The binder covers a patch of its target, an actinomycete nitroreductase, made up of an exposed strand edge, a neighboring helix and loops that include the N-terminus. It is a 63-residue minibinder whose second strand pairs with that edge, with its second helix alongside.

Target sequence: MVVADYGGARYLVSMLGENANWVRNVRAADGRAVLRRRGIEHVHLEEVAAPERAPILRRYLEIAPGARPHFPVDMRSPLTEYERIASLYPVFRVVDNG

Starting binder: PPPALRHLSPAQREAVARLRERGFTDEELDEIYRRNPNARILGFPYEDDGDPDDYLLALPDEQ

Predicted complex (target, then binder):
Amino acid sequence: MVVADYGGARYLVSMLGENANWVRNVRAADGRAVLRRRGIEHVHLEEVAAPERAPILRRYLEIAPGARPHFPVDMRSPLTEYERIASLYPVFRVVDNG
Amino acid sequence: PPPALRHLSPAQREAVARLRERGFTDEELDEIYRRNPNARILGFPYEDDGDPDDYLLALPDEQ
Repeated sequence: MVVADYGGARYLVSMLGENANWVRNVRAADGRAVLRRRGIEHVHLEEVAAPERAPILRRYLEIAPGARPHFPVDMRSPLTEYERIASLYPVFRVVDNG
Repeated sequence: PPPALRHLSPAQREAVARLRERGFTDEELDEIYRRNPNARILGFPYEDDGDPDDYLLALPDEQ
């Protein structure tokens, strides 16, 4: 599980798009979730609106090389190209629930 | 068993068994159910290059 750090926050990205099972499950749970990465974190996964996703998606591709073939953009693409495809890739902000 | 694990529904007990197979400890499971006593737990496999031992649980309420 790749966690993208951007702008002082952490994000999860679905490289498989809207049909990923984890996206459906997180939406059904209204973002109530637990991450297990070396211990457990109790979190709220807040879905990021499509117009706000582009810089996060670009950051994700920097740190997740295996995800790059799943995107019709690359590291040289301007943000406007990320904006064009952003609605295809759900993004969730990781909010700590304490 | 730890306190939050004593009164689980049948579906919650099944989820606990699967999470134990994934290496969740009773302490971790106790804290999850203590904070989310009505949760149905949905775990799922990873899609990307991250650590394969990482795990995400979605916690919808049990109906």

All structures and effects on binding described here are computed, not measured. The starting binder is the first running best.

Q: Are glutamine in place of Asn36 and threonine in place of Leu42 likely to reinforce the binder's interaction with the target?

A: No, it is predicted to be greatly undermined. Loop position 36 only grazes target Arg32 and His42 either way. In the first strand, threonine gives up most of leucine's contact with target Asn25, which may contribute.

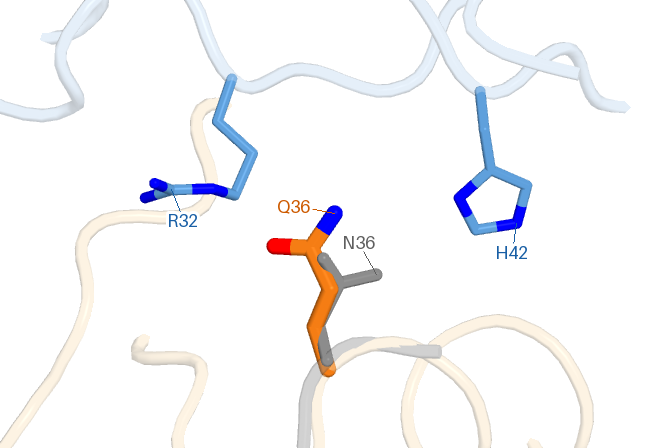
Glutamine in place of Asn36 near target Arg32 and His42, with the old side chain gray, the new one orange and target residues blue. Dashes in these pictures mark polar contacts in a single prediction; some don't hold up in repeat predictions, and the text doesn't count them.

Q: True or false: relative to the running best, tyrosine in place of Phe24 and tryptophan in place of Ile32 would favor binding.

A: False; predicted binding is strongly disfavored. Phe24 lies against target Arg36, and Ile32 against target Val34 and Ile40. The new design cannot be placed reliably, perhaps because larger side chains do not fit here.

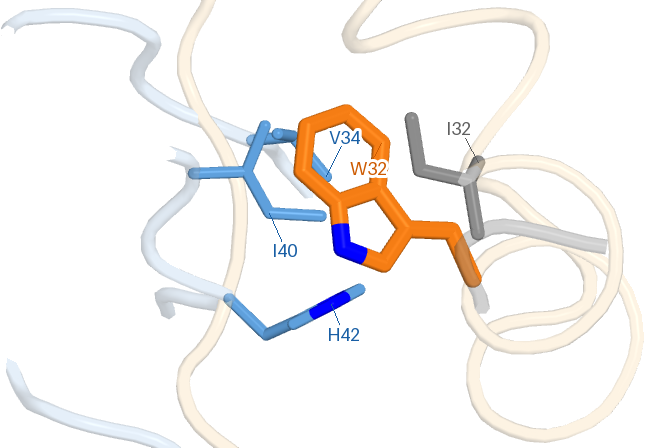
Tryptophan in place of Ile32, overlaid on the earlier pose, with target Val34, Ile40 and His42.

Q: Should the design with glutamine in place of Phe44 and valine in place of Asp51 bind worse than the running best?

A: No, it is predicted to bind about the same, and is not kept. Position 44 trades target Trp22 and Asn25 for Asn21, while position 51 still only brushes target Met1. Binder Asp48 loses its hold on target Met1 and its hydrogen bond to Val2, but a new bond from binder Asp49 to the Met1 backbone may compensate.

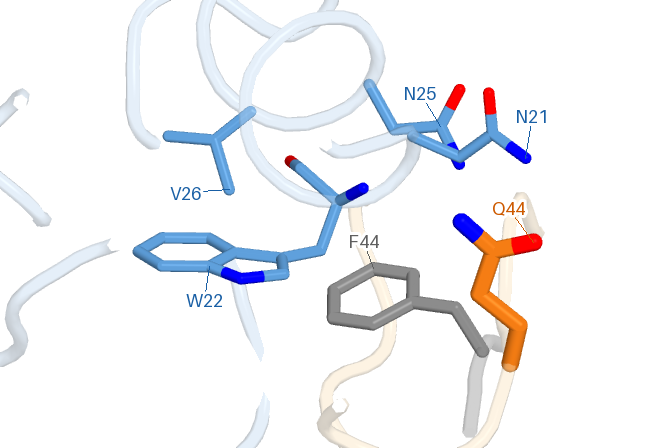
Glutamine in place of Phe44, with target Asn21, Trp22, Asn25 and Val26.

Q: With tyrosine in place of both Leu57 and Leu59, which way does binding move, if at all?

A: Steeply downward, by prediction. These leucines make backbone hydrogen bonds with target Val34 and Arg32, respectively, and rest against that strand. No dependable pose emerges with the tyrosines, whose rings may crowd the pairing.

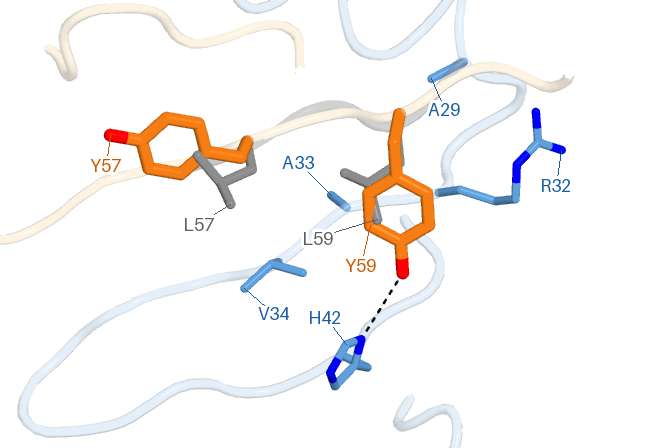
Tyrosines in place of Leu57 and Leu59, with target Ala29, Arg32, Ala33, Val34 and His42.

Q: Is the interaction likely to be reinforced by proline in place of Leu42 and asparagine in place of Tyr55?

A: No, it is predicted to be undermined. The binder sits differently, with position 42 leaving target Asn25 for Leu16, Gly17 and Tyr89. Asn55 keeps the backbone pairing with target Arg36 and adds a bond to Met1. Proline, lacking an amide hydrogen, may distort the first strand.

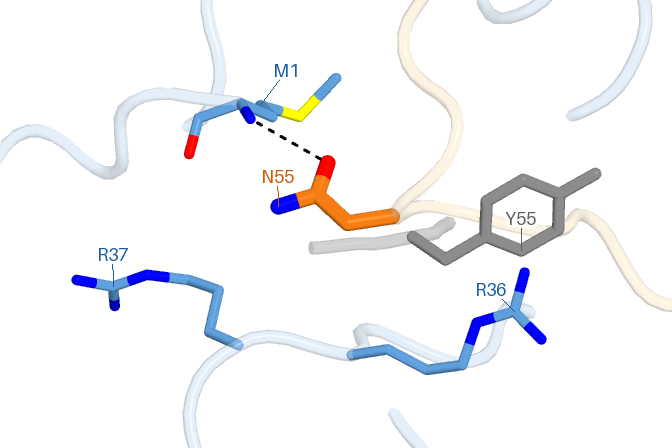
Asparagine in place of Tyr55, with target Met1, Arg36 and Arg37.

Q: True or false: tryptophan in place of Phe44 and arginine in place of Ala58 would favor binding.

A: False; modelled binding is far weaker. In an altered pose, position 44 leaves target Trp22 and Asn25 and merely skims Asn19. Ala58 tucks against target Asn25 and Val26, whereas Arg58 pairs with the backbone of target Val34, formerly Leu57's partner. A long side chain may force the strand out of register.

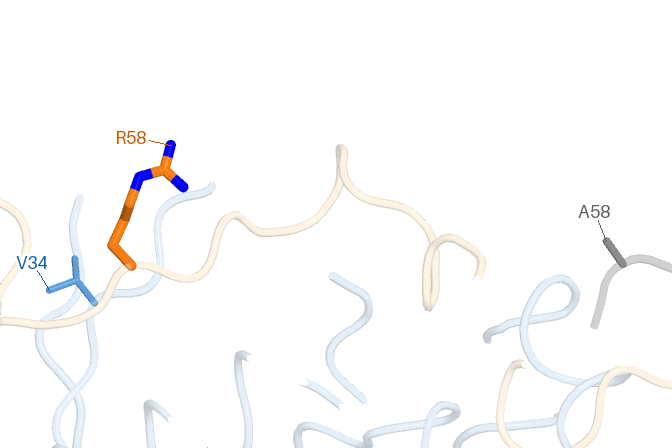
Arginine in place of Ala58 beside target Val34, with the old binder overlaid on the new pose.

Q: Should tryptophan in place of Gly23 and lysine in place of Glu28 make the design bind worse?

A: Yes, it is expected to bind far worse. Target Arg36 hydrogen-bonds with Gly23's backbone and forms a salt bridge with Glu28, but the new design has no trustworthy pose. Lysine may repel that arginine, and losing glycine may strain the loop.

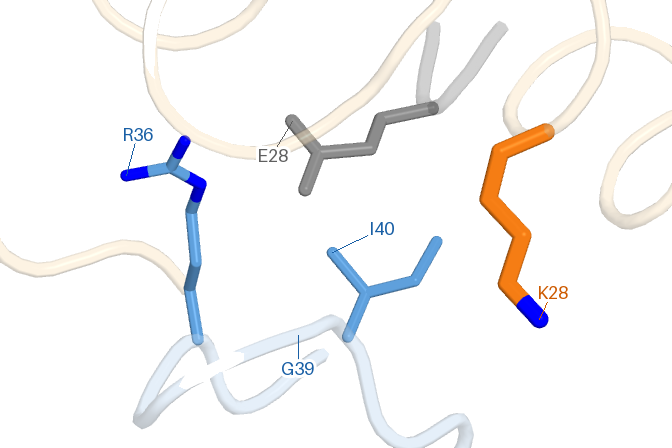
Lysine in place of Glu28, overlaid on the earlier pose, with target Arg36, Gly39 and Ile40.

Q: For lysine in place of both Ile32 and Leu57, what is the direction of any change in binding?

A: Downward: computed binding deteriorates sharply. Both original side chains cover target Val34, and the lysine design finds no convincing position. Burying charges on this nonpolar patch is probably costly.

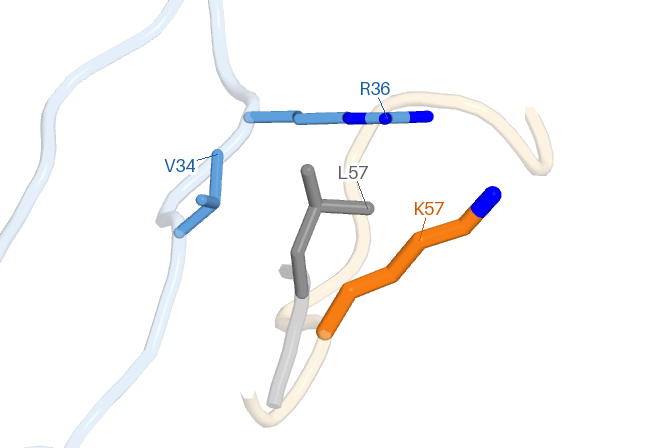
Lysine in place of Leu57, with target Val34 and Arg36.

Q: Are lysine in place of Arg22 and valine in place of Asp51 likely to reinforce the interaction?

A: No, it is predicted to stay about as it is, and the running best stands. The original residues hardly reach target Arg36 and Met1, respectively, and their replacements add nothing. Binder Asp48 again loses contacts at the target's N-terminus, apparently at little cost.

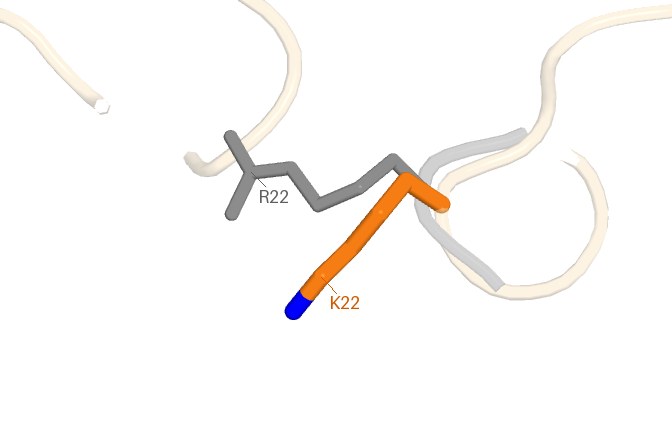
Lysine in place of Arg22, with no target residue near enough to draw.

Q: True or false: tryptophan in place of Glu28 and phenylalanine in place of Tyr46 would favor binding.

A: True, by prediction, and this becomes the running best. Trp28 gives up the salt bridge but spreads across target Arg36, Arg38, Gly39 and Ile40. Phe46, without tyrosine's hydroxyl, reaches target Leu12 and Trp22 as well as Met1. Broader packing at either site could explain the gain.

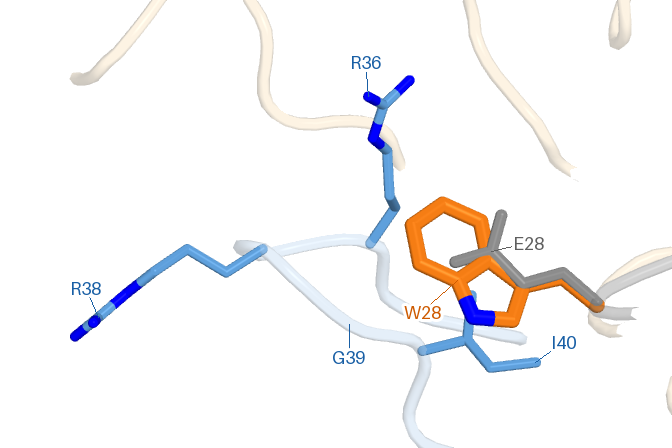
Tryptophan in place of Glu28, with target Arg36, Arg38, Gly39 and Ile40.

Q: Should the design with tyrosine in place of Leu57 and valine in place of Leu59 bind worse than the running best?

A: Yes, far worse in the prediction. Both backbone pairings survive, but position 57 stops packing against target Val34, and position 59 against target Arg32 and Ala33. Strand hydrogen bonds alone seem insufficient.

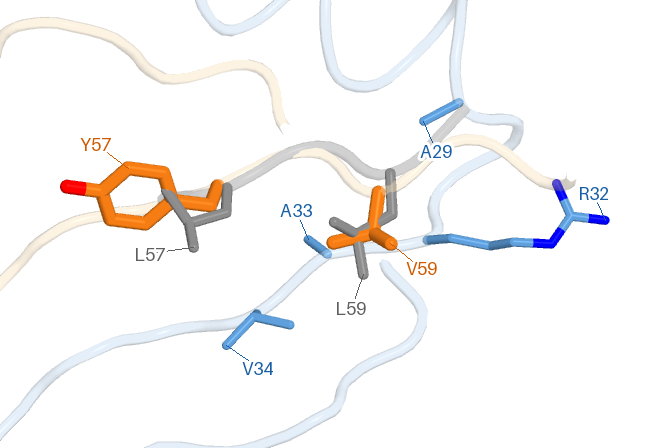
Tyrosine in place of Leu57 and valine in place of Leu59, with target Ala29, Arg32, Ala33 and Val34.

Q: With lysine in place of Arg35 and phenylalanine in place of Leu59, which way does binding move, if at all?

A: Downward: predicted binding deteriorates greatly. Lys35 stays against target His42 but exchanges a hydrogen bond to target Asn97 for one to Arg32. Phe59 keeps leucine's contacts and adds target Val34. The contacts do not explain so large a loss.

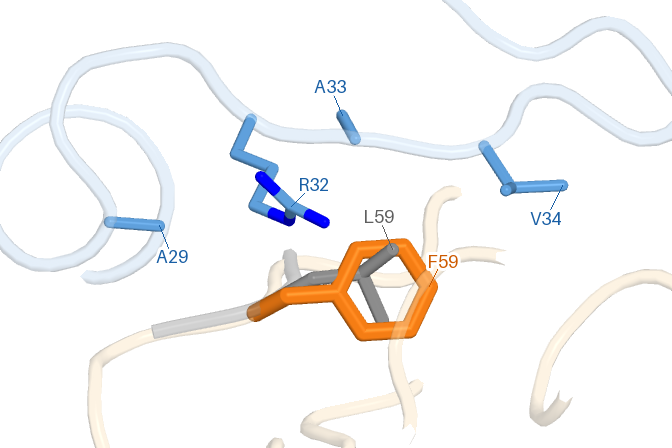
Phenylalanine in place of Leu59, with target Ala29, Arg32, Ala33 and Val34.

Q: Is the interaction likely to be reinforced by glutamate in place of Trp28 and aspartate in place of Glu47?

A: No, it is expected to weaken. Glu28 regains the salt bridge with target Arg36 but uncovers Arg38 and Gly39. Position 47 drops its bond to target Asn21, touches Leu16 and hydrogen-bonds to Trp22 instead of packing there. The ring at 28 may be worth more than the charge, though neither replacement is tested alone.

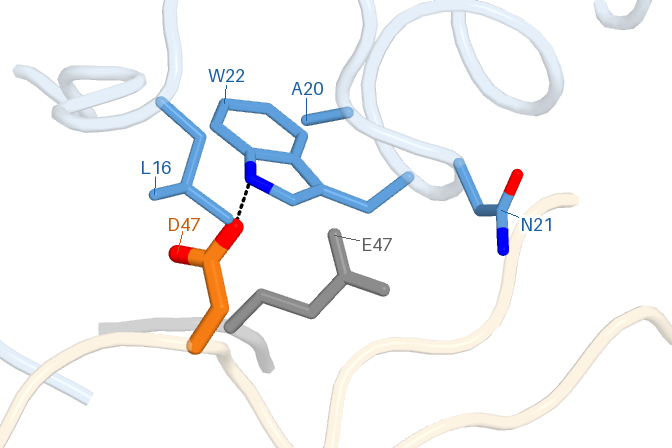
Aspartate in place of Glu47, with target Leu16, Ala20, Asn21 and Trp22.

Q: True or false: lysine in place of Leu42 and glutamate in place of Asp51 would favor binding.

A: False; computed binding is heavily disfavored. In the running best, Leu42 meets target Asn25 and Asp51 bonds backbone to backbone with target Met1; the new pose is uncertain. Since position 51 tolerates valine in earlier designs, lysine is the likelier cause.

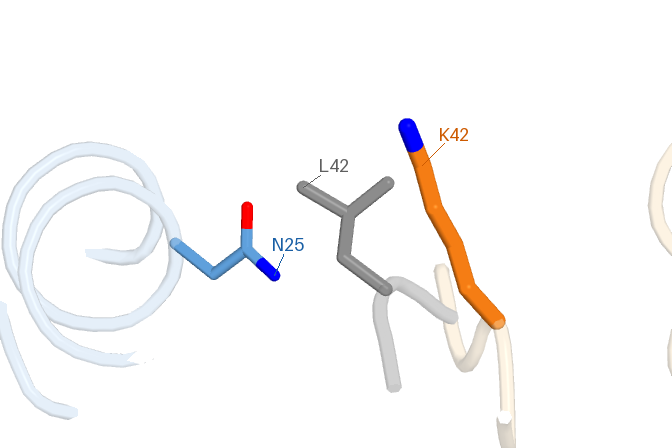
Lysine in place of Leu42, overlaid on the earlier pose, with target Asn25.

Q: Should valine in place of Leu42 and proline in place of Asp61 make the design bind worse?

A: No, it is predicted to bind better, and becomes the running best. Val42 still meets target Asn25, and binder Phe44 settles against target Trp22 and Asn25. Pro61 forfeits a salt bridge with target Arg32. Valine's preference for strands or proline's rigidity may help.

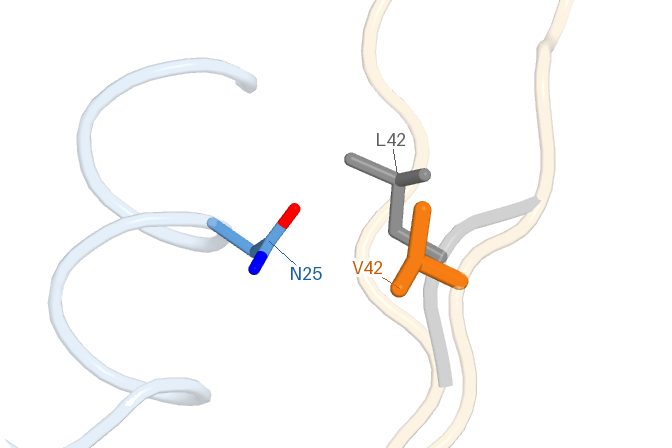
Valine in place of Leu42, with target Asn25.

Q: For asparagine in place of Tyr55 and valine in place of Leu56, what is the direction of any change in binding?

A: Far downward, as modelled. Tyr55 pairs with and leans on target Arg36, while Leu56 presses against target Trp22. The new design cannot be positioned with confidence, possibly because smaller side chains leave the strand poorly anchored.

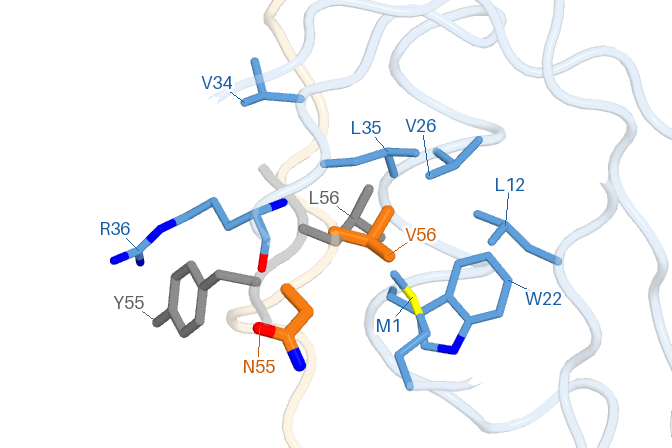
Asparagine in place of Tyr55 and valine in place of Leu56, with target residues including Trp22, Leu35 and Arg36.

Q: Are glutamate in place of Arg22 and leucine in place of Pro60 likely to reinforce the interaction?

A: Yes, it is predicted to be reinforced, and both are kept. Leu60 adds target Asn25 to proline's contacts with Ala28 and Ala29, and binder Leu59 gains target Val34. Glu22 retains the backbone hydrogen bond to target Arg36. Fuller packing or a more suitable charge near that arginine may be responsible.

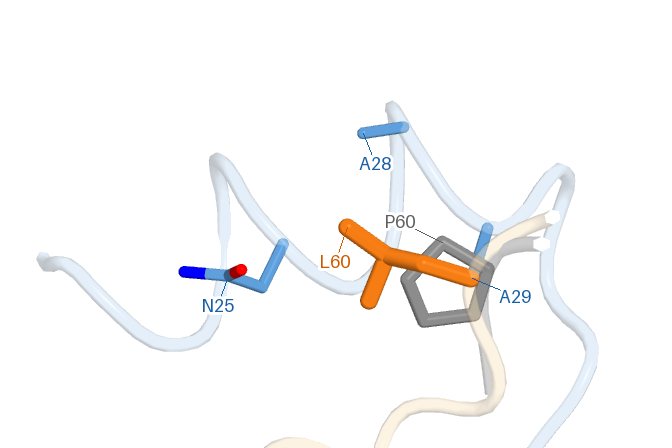
Leucine in place of Pro60, with target Asn25, Ala28 and Ala29.

This last design is the best overall, with a confidently modelled interface and far better predicted binding than the start. It carries Glu22, Trp28, Val42, Phe46, Leu60 and Pro61.

Final binder: PPPALRHLSPAQREAVARLREEGFTDEWLDEIYRRNPNARIVGFPFEDDGDPDDYLLALLPEQ

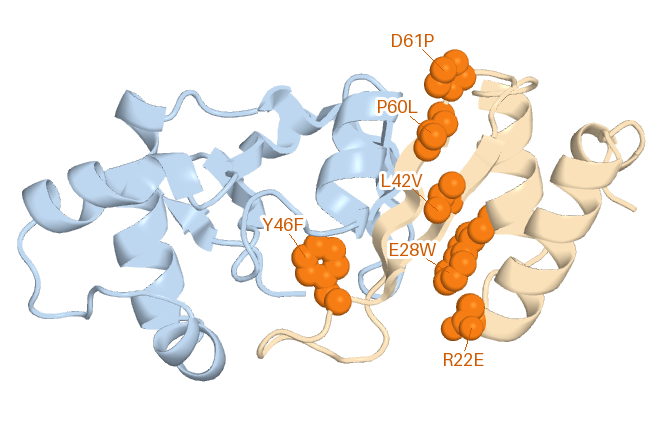
The final complex, with the target pale blue, the binder pale orange and side chains that differ from the start as orange spheres.

The predictions favor a binder strand at positions 55 to 60 that pairs with target Arg32, Val34 and Arg36 and packs closely: tyrosine at 55, small alanine at 58 and leucines at 56, 57, 59 and 60. In the second helix they favor a broad aromatic at 28 over target Arg36 to Ile40, an aliphatic residue at 32 on target Val34, and arginine at 35 by target His42. Phenylalanines at 44 and 46 suit target Trp22, with valine at 42 nearby, while binder Asp48 and Asp49 supply hydrogen bonds.

Replacements come in pairs, so individual credit is tentative. Still, the predictions disfavor lysine at 28, 32, 42 or 57, bulky rings at 32, 57 or 59, a long side chain at 58, and smaller ones at 55, 56 or 59. They tolerate losing the salt bridges at 28 and 61 when packing grows.